Shaping an antibody against a nematode thymidylate kinase

The surface this antibody comes to cover is a patch of strands, helices and loops on thymidylate kinase (dtmk-1) from Caenorhabditis elegans. It mixes charged, polar and hydrophobic side chains.

The target sequence is: MATDQKRGLLIVFEGLDRSGKSTQAKRLVESINKKSTESGDASSSPSAVLQAFPDRSSSIGKLIDQYLRKEIDMDEHALHLLFSADRFSKNQMIRDNIAKGIDVICDRYCYSGVAYSLAKGLPEQWVRSSDVGLPKPDAVLFFDVSPEVAAQRGGFGEERLETATIQQKVAAVMPTLRDDAYWKTVNADGDLDSVEKNVFRIYENLDREKPFESLEKI

The starting antibody Fv is: VH: QITLKESGPTLVKPTQTLTLTCTVSGFSLSSYGVHWIRQPPGKALEWLGVIYTGGSTDYNAAFMSRLTITKDNSKNQVVLTMNNMDPVDTATYYCARKGYYGWGSYFDYWGQGTLVTVSS VL: DIQMTQSPSSLSASVGDRVTITCKASQDIYDYVAWYQQKPGKAPKLLIYDASNLETGVPDRFSGSGYGTDFTFTISSLQPEDIATYFCQQYDNYPLTFGQGTKLEIK

Here is the predicted structure of the unmutated complex.
Amino acid sequence: MATDQKRGLLIVFEGLDRSGKSTQAKRLVESINKKSTESGDASSSPSAVLQAFPDRSSSIGKLIDQYLRKEIDMDEHALHLLFSADRFSKNQMIRDNIAKGIDVICDRYCYSGVAYSLAKGLPEQWVRSSDVGLPKPDAVLFFDVSPEVAAQRGGFGEERLETATIQQKVAAVMPTLRDDAYWKTVNADGDLDSVEKNVFRIYENLDREKPFESLEKI
Amino acid sequence: QITLKESGPTLVKPTQTLTLTCTVSGFSLSSYGVHWIRQPPGKALEWLGVIYTGGSTDYNAAFMSRLTITKDNSKNQVVLTMNNMDPVDTATYYCARKGYYGWGSYFDYWGQGTLVTVSS
Amino acid sequence: DIQMTQSPSSLSASVGDRVTITCKASQDIYDYVAWYQQKPGKAPKLLIYDASNLETGVPDRFSGSGYGTDFTFTISSLQPEDIATYFCQQYDNYPLTFGQGTKLEIK
Repeated sequence: MATDQKRGLLIVFEGLDRSGKSTQAKRLVESINKKSTESGDASSSPSAVLQAFPDRSSSIGKLIDQYLRKEIDMDEHALHLLFSADRFSKNQMIRDNIAKGIDVICDRYCYSGVAYSLAKGLPEQWVRSSDVGLPKPDAVLFFDVSPEVAAQRGGFGEERLETATIQQKVAAVMPTLRDDAYWKTVNADGDLDSVEKNVFRIYENLDREKPFESLEKI
Repeated sequence: QITLKESGPTLVKPTQTLTLTCTVSGFSLSSYGVHWIRQPPGKALEWLGVIYTGGSTDYNAAFMSRLTITKDNSKNQVVLTMNNMDPVDTATYYCARKGYYGWGSYFDYWGQGTLVTVSS
Repeated sequence: DIQMTQSPSSLSASVGDRVTITCKASQDIYDYVAWYQQKPGKAPKLLIYDASNLETGVPDRFSGSGYGTDFTFTISSLQPEDIATYFCQQYDNYPLTFGQGTKLEIK
């Protein structure tokens, strides 16, 4: 039984803290849903949804949140696996939305999990294996911001993974995860409105006709 | 120092298969894809195709029936194979790397190019 | 395929002159345009990407503008070392396509 409705897109936003990626993820979801309403195609269901990782409202995410707020400590291997488990806990929801034609915009994904664990010195093969089987994004938008612009945006250093040392190591690792077949680098030094326009151009150019696939490697 | 260098035969007979190797230095093929572009004498550049970091490819439809791009990350090599060469395929062949910023495929580093002449 | 029509095909100007070269795309390509300099026997050198962004290390006498279908490349004050062929490239859609080039000479 074929449906007339095209599948949704899985779009992942990655980048360092203070890159503006979270703001841009929210703006993209709002823009998609506004355009859907204005076209008169709107149902009671949204055309796009936002999914942040970690999902701090879930059972797994609450434990991760306690770690990030420095309320508990835990083994780095255990933490890596909890971040991966948090993503897998949303696997079916992501696949179901995509099948219904609803775009899923992820604020962070497995690339963050890998980059932070590699930055901490965990074994590379082990770190890369845990997220195999998650849905493969149709695009990864990597928000690249200069250190100078990032420093001006505030909010730095309140949580465990927000130190300058960790961020420098993650900045060195993240480009090594890039697959330019579906990764797009966004210059995030511009103002929020100009970056928003570029993000929407990327979104409009994505192909909905490709098969929806699972990750085999990162 | 980022470099790309094309190597291979400079003369090929019609119907033969061309094989060119692009050797890269100063960056990893696991982190960047590589494109092939050619320039016929006195004519505009023509994009041939790309091999991405994960090993998938995209080809210009005009050449896709006779074009294959492969790579070996451990050897820092990207290989262009083009079957059934014809005198109209005479060109300088370049390999190039996509620039870091912006949308899409513009090229910040190019090899010096190698002229391939197709004649009997 | 997206056709890039570049003009003029050749241009002769004096040192210090303002030089303007244009590219016209056969369809809307937003600002997905790059400009290259190519000297005889050499590989192209990237000057500008995304229609107006100057590549690192490129002198600021080079500039670009445009959006949609019409794009302009400018040298604000021509220098002797700017003798070359200049061409545009679109990257909105595959296949990537290039203008035919403008051969720039000094009088």

Residues are numbered sequentially along each chain. All structures and mutation effects here are computed predictions, not measurements.

The first step combines heavy-chain Gly102Leu with light-chain Asp31Trp. For this variant, we'd expect binding to be as poor as at the start. Neither antibody settles into a reliable position on the target, so there are no contacts to interpret. The starting sequence remains the working design.

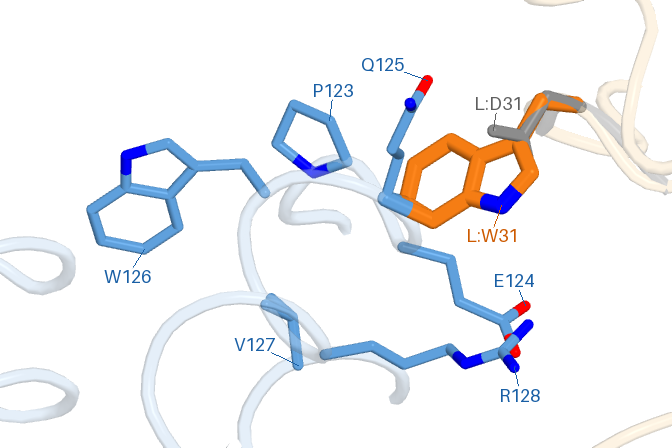
Light-chain Asp31Trp near target residues Pro123 to Arg128, with the old binder laid onto the new pose, the old side chain gray, the new one orange and the target's residues blue. Dashes in these pictures mark polar contacts in a single prediction; the description keeps to bonds found in a majority of the models.

If heavy-chain Tyr52Leu is introduced instead, predicted binding stays just as poor. Exchanging this CDR-H2 ring for an aliphatic side chain leaves the placement uncertain, and the mutation is dropped.

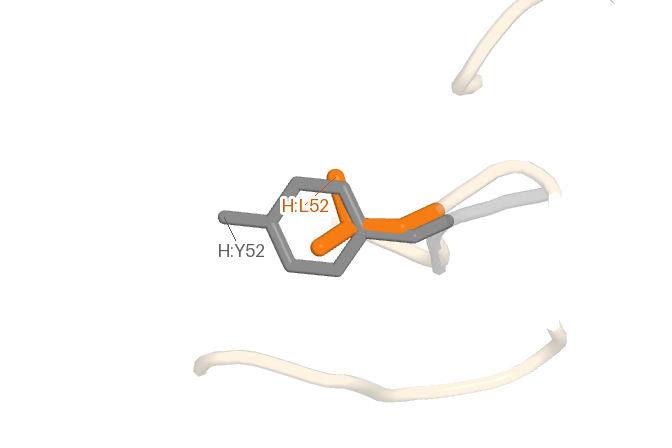
Heavy-chain Tyr52Leu, with the old binder laid onto the new pose and no target residue close enough to draw.

Predicted affinity after heavy-chain Thr53Ser and light-chain Asp50Tyr stands above that of the working design. A defined interface now appears. Ser53 in CDR-H2 hydrogen-bonds to both the side chain and backbone of target Asp180, using its own backbone as well as its hydroxyl. Serine lacks threonine's methyl group, which may let it fit closer to this target loop. Light-chain Tyr50 makes no lasting contact. Both mutations are kept.

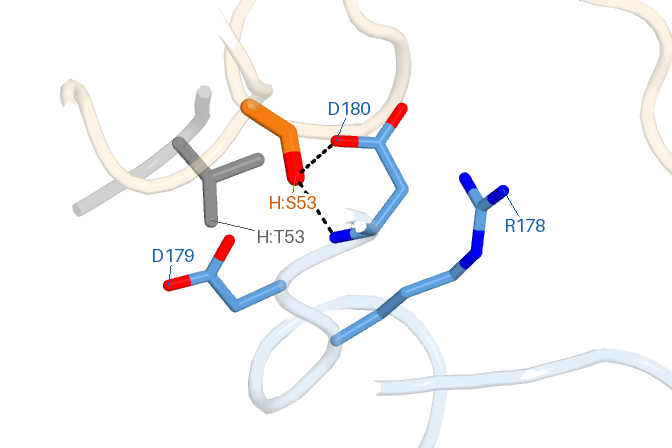
Heavy-chain Thr53Ser beside target Arg178, Asp179 and Asp180.

With light-chain Tyr50Asp and Thr56Arg, the modelled hold on the target is about the same. Neither CDR-L2 position engages the target steadily before or after, although heavy-chain Tyr100 trades contact with target Arg178 for contacts with Asp144 and Thr185. That Tyr50 can be given up suggests Ser53 supplied the earlier gain. The working design is unchanged.

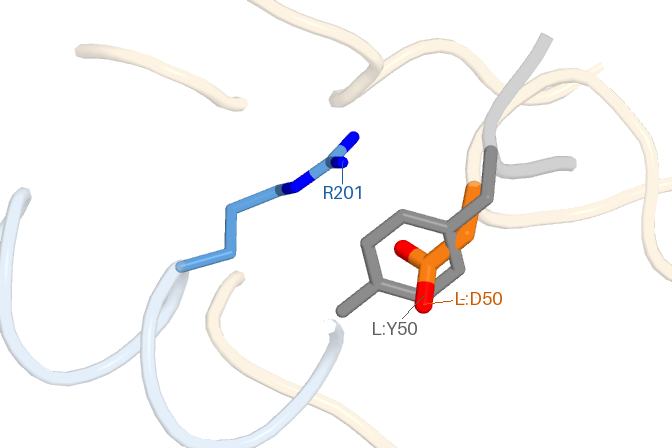
Light-chain Tyr50Asp near target Arg201.

For the variant with heavy-chain His35Asn and light-chain Asp92Asn and Leu96Trp, we'd expect much stronger binding than the working design's. In CDR-L3, Asp92 only grazes target Asn205, whereas Asn92, whose amide can donate as well as accept, forms a hydrogen bond to it. Heavy-chain Ser53, Tyr100 and Tyr101 gain hydrogen bonds to target Arg178, Thr185 and Asp144 respectively, while some packing against target Arg201 and Ile202 is lost. Positions 35 and 96 have no steady target contact and might act by adjusting the loops. All three mutations go forward, with the credit unresolved.

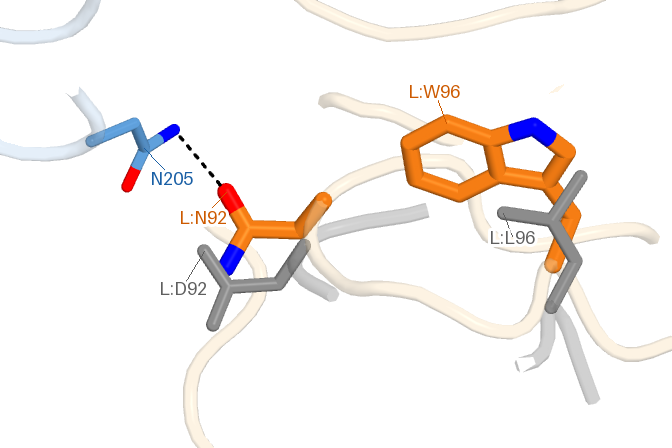
Light-chain Asp92Asn and Leu96Trp with target Asn205.

If heavy-chain Ser53Asn, Lys98Arg and Trp103Glu are introduced with light-chain Tyr30Glu, binding is predicted to weaken sharply. Arg98 and Glu103 form salt bridges with target Asp180 and Lys184 respectively, but much is surrendered. Asn53 lacks serine's side-chain bond to the Asp180 carboxylate, and Glu103 loses tryptophan's contact with target Leu206. Light-chain Tyr30, which rested against target Arg201, becomes an acid close to target Glu204. Lost hydrophobic contact, altered hydrogen bonding and repulsion plausibly outweigh the new charge pairs. The set is discarded.

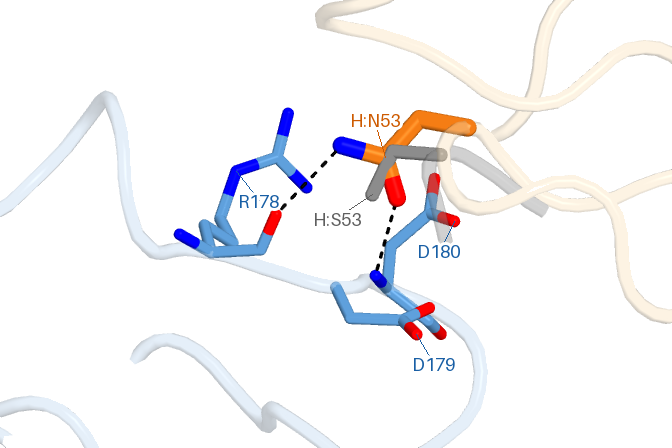
Heavy-chain Ser53Asn beside target Arg178, Asp179 and Asp180.

Computed affinity after heavy-chain Asn35His and light-chain Tyr50Asp and Asn92Asp stands below that of the working design. The contacts offer little explanation, since Asp92 still bonds to target Asn205 and the other two positions remain uninvolved. Light-chain Trp96 is still present, so it apparently cannot sustain the full gain alone. These reversions are not kept.

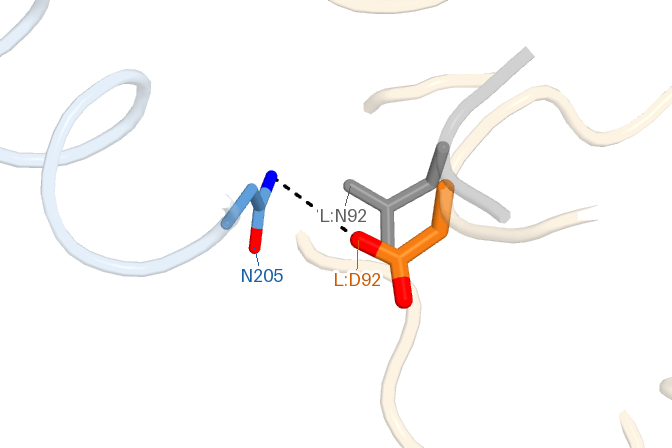
Light-chain Asn92Asp beside target Asn205.

With heavy-chain Ser105Asp and light-chain Tyr50Glu, Tyr91His, Asn92Asp and Trp96Leu, the predicted hold tightens. Little changes at the mutated sites: Glu50 brushes target Arg201, Asp92 keeps the bond to target Asn205, and the others have no steady contact. Elsewhere, heavy-chain Ser31 and Lys98 gain hydrogen bonds to the backbones of target Pro175 and Asp180, and heavy-chain Tyr101 settles against target Asp144. The benefit may therefore be indirect, and it requires neither Asn92 nor Trp96. All five mutations enter the working design.

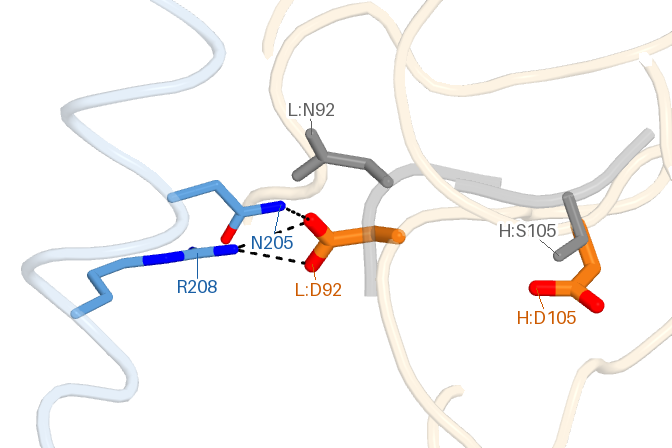
Light-chain Asn92Asp and heavy-chain Ser105Asp with target Asn205 and Arg208.

For the variant with heavy-chain Gly54Tyr and light-chain Asp31Gln, Tyr32Asn and Asp92Ser, we'd expect far weaker binding. The antibody can no longer be placed with confidence. In the working design, the Gly54 backbone bonds to target Asp179, Asp31 forms a salt bridge with target Arg201, and Tyr32 and Asp92 both meet target Asn205. Crowding in CDR-H2 or loss of the light-chain contacts could each be responsible, and the step is rejected.

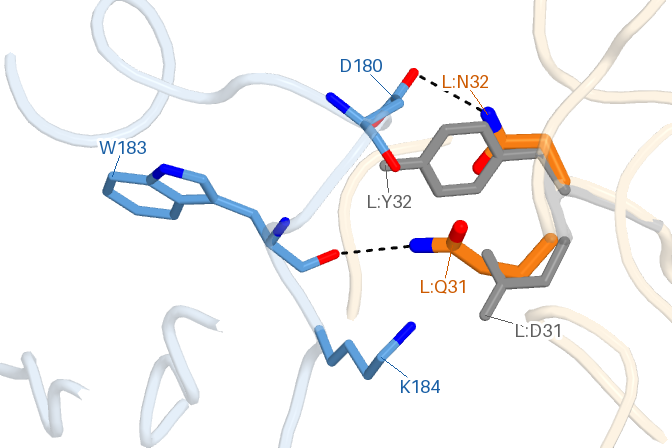
Light-chain Asp31Gln and Tyr32Asn near target Asp180, Trp183 and Lys184, with the old binder laid onto the new pose.

If heavy-chain Tyr101Asn and Gly102Tyr are introduced with light-chain Asp28Gln and Tyr32His, modelled binding falls steeply. Again no dependable pose emerges. Before mutation, Tyr101 in CDR-H3 lies across target Thr185, Val186 and Asn187 and bonds to Asp144, while Gly102 pairs backbone to backbone with Thr185. Asparagine probably cannot cover that strand, and a bulky residue at 102 may disturb the pairing. Light-chain Tyr32 also touched target Asn205, so the cause is not isolated. None is kept.

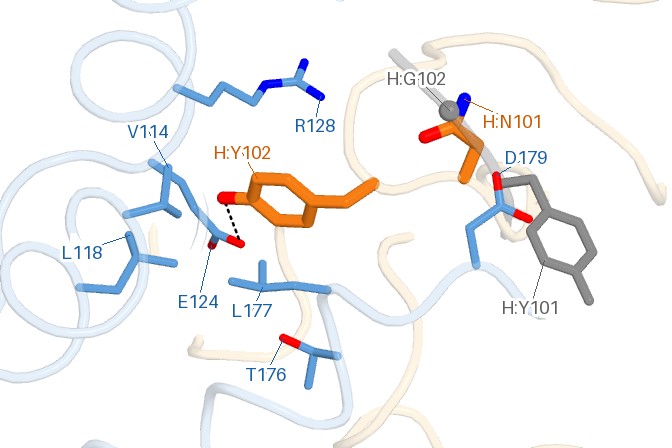
Heavy-chain Gly102Tyr and Tyr101Asn near target residues including Thr176, Leu177 and Asp179, with the old binder laid onto the new pose.

Expected affinity after heavy-chain Asp58Arg and light-chain Glu50Asp, Asp92Asn, Asn93Lys and Leu96Trp stands slightly above that of the working design. Of the new residues, only Asn92 holds a steady contact, preserving the bond to target Asn205. Light-chain Tyr30 and Tyr32 now lean against target Arg201, a side chain well suited to aromatic neighbours. Heavy-chain Lys98 loses its bond to target Asp180 but escapes the like charge of target Lys184, and heavy-chain Tyr101 loses some packing. This mixed exchange fits a small gain, and all five are adopted.

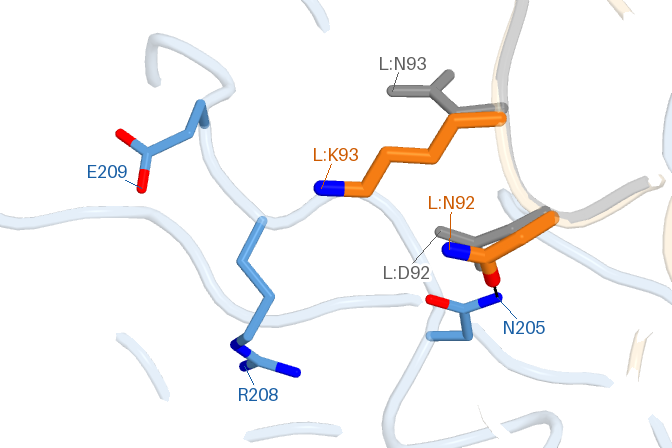
Light-chain Asp92Asn and Asn93Lys with target Asn205, Arg208 and Glu209.

With heavy-chain Ser31Met and Tyr32Asn, the computed hold is essentially unchanged. Met31 gives up serine's hydrogen bond to target Pro175 but rests on Thr176, perhaps an even trade, and its backbone still bonds to target Arg178. Position 32 only skims the target with either side chain. The working design stays as it is.

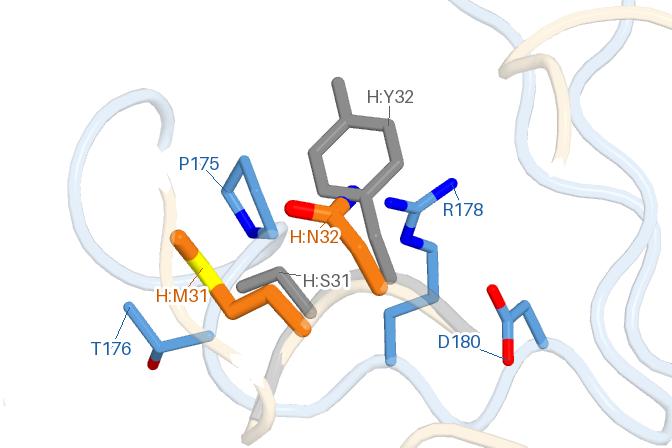
Heavy-chain Ser31Met and Tyr32Asn with target Pro175, Thr176, Arg178 and Asp180.

For the variant with heavy-chain Arg58Lys and light-chain Lys93Ser, we'd expect binding on par with the working design's. Neither position has a lasting target contact, before or after. Heavy-chain Ser31 loses its bond to target Pro175 and light-chain Tyr32 its packing against target Arg201, suggesting that both contacts are minor. The mutations are not retained.

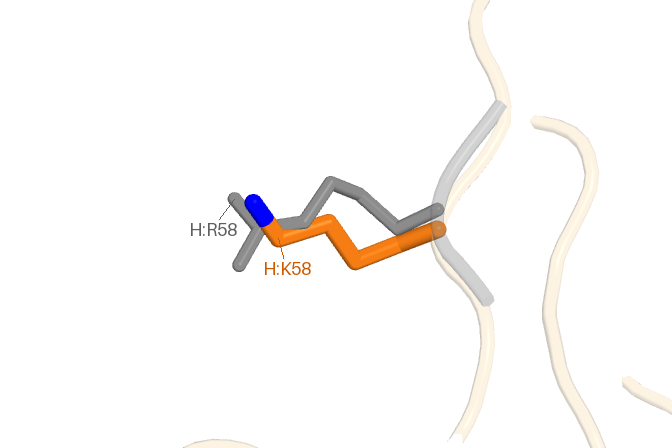
Heavy-chain Arg58Lys, with no target residue close enough to draw.

If heavy-chain Tyr32Gln, Ser53Arg and Tyr101Leu are introduced, binding is predicted to weaken greatly. The complex loses its well-defined arrangement. Tyr32 was marginal, but arginine is probably too large to reproduce serine's bonds to target Arg178 and Asp180, and leucine has no hydroxyl to offer target Asp144. Their separate costs are unknown, and the set is discarded.

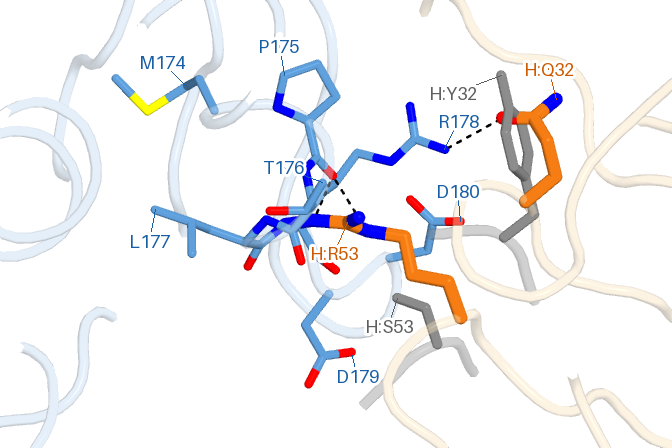
Heavy-chain Ser53Arg and Tyr32Gln near target residues Met174 to Asp180.

The best design overall carries heavy-chain His35Asn, Thr53Ser, Asp58Arg and Ser105Asp with light-chain Tyr91His, Asp92Asn, Asn93Lys and Leu96Trp. Its interface is confidently modelled, and its predicted binding is far stronger than at the start.

Its sequence is: VH: QITLKESGPTLVKPTQTLTLTCTVSGFSLSSYGVNWIRQPPGKALEWLGVIYSGGSTRYNAAFMSRLTITKDNSKNQVVLTMNNMDPVDTATYYCARKGYYGWGDYFDYWGQGTLVTVSS VL: DIQMTQSPSSLSASVGDRVTITCKASQDIYDYVAWYQQKPGKAPKLLIYDASNLETGVPDRFSGSGYGTDFTFTISSLQPEDIATYFCQQHNKYPWTFGQGTKLEIK

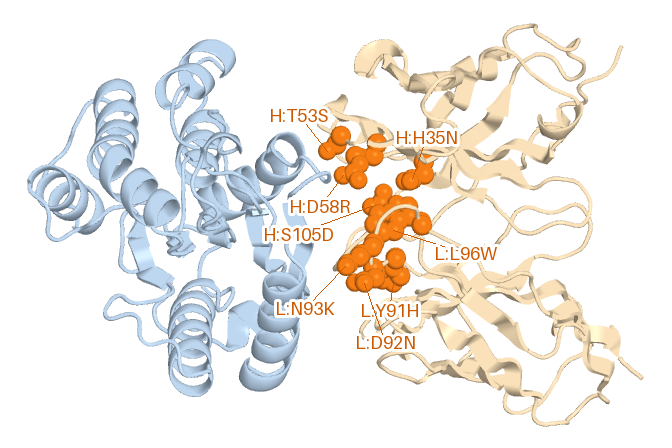
The whole final complex, with the target pale blue, the binder pale orange and side chains that differ from the start as orange spheres.

The predictions favor a binder that engages three parts of this target. The loop from Arg178 to Ala181 suits a small hydrogen-bonding serine at heavy-chain position 53, flanked by Tyr52 and Gly54. The strand from Lys184 to Asn187, with nearby Asp144, suits heavy-chain tyrosines at 100 and 101 and a glycine at 102 for backbone pairing. The stretch from Arg201 to Leu206 suits the large hydrophobic ring of heavy-chain Trp103, together with light-chain aromatics at 30 and 32, an acid at 31, and asparagine or aspartate at 92.

Heavy-chain Asn35 is worth keeping although its role is unproven, while heavy-chain positions 31, 32 and 58 and light-chain positions 50 and 93 appear tolerant. The warnings all come from combined mutations, but they argue against adding bulk at heavy-chain 53, 54 or 102, removing the rings at heavy-chain 101 and 103 or light-chain 30 and 32, and placing an acid beside target Glu204.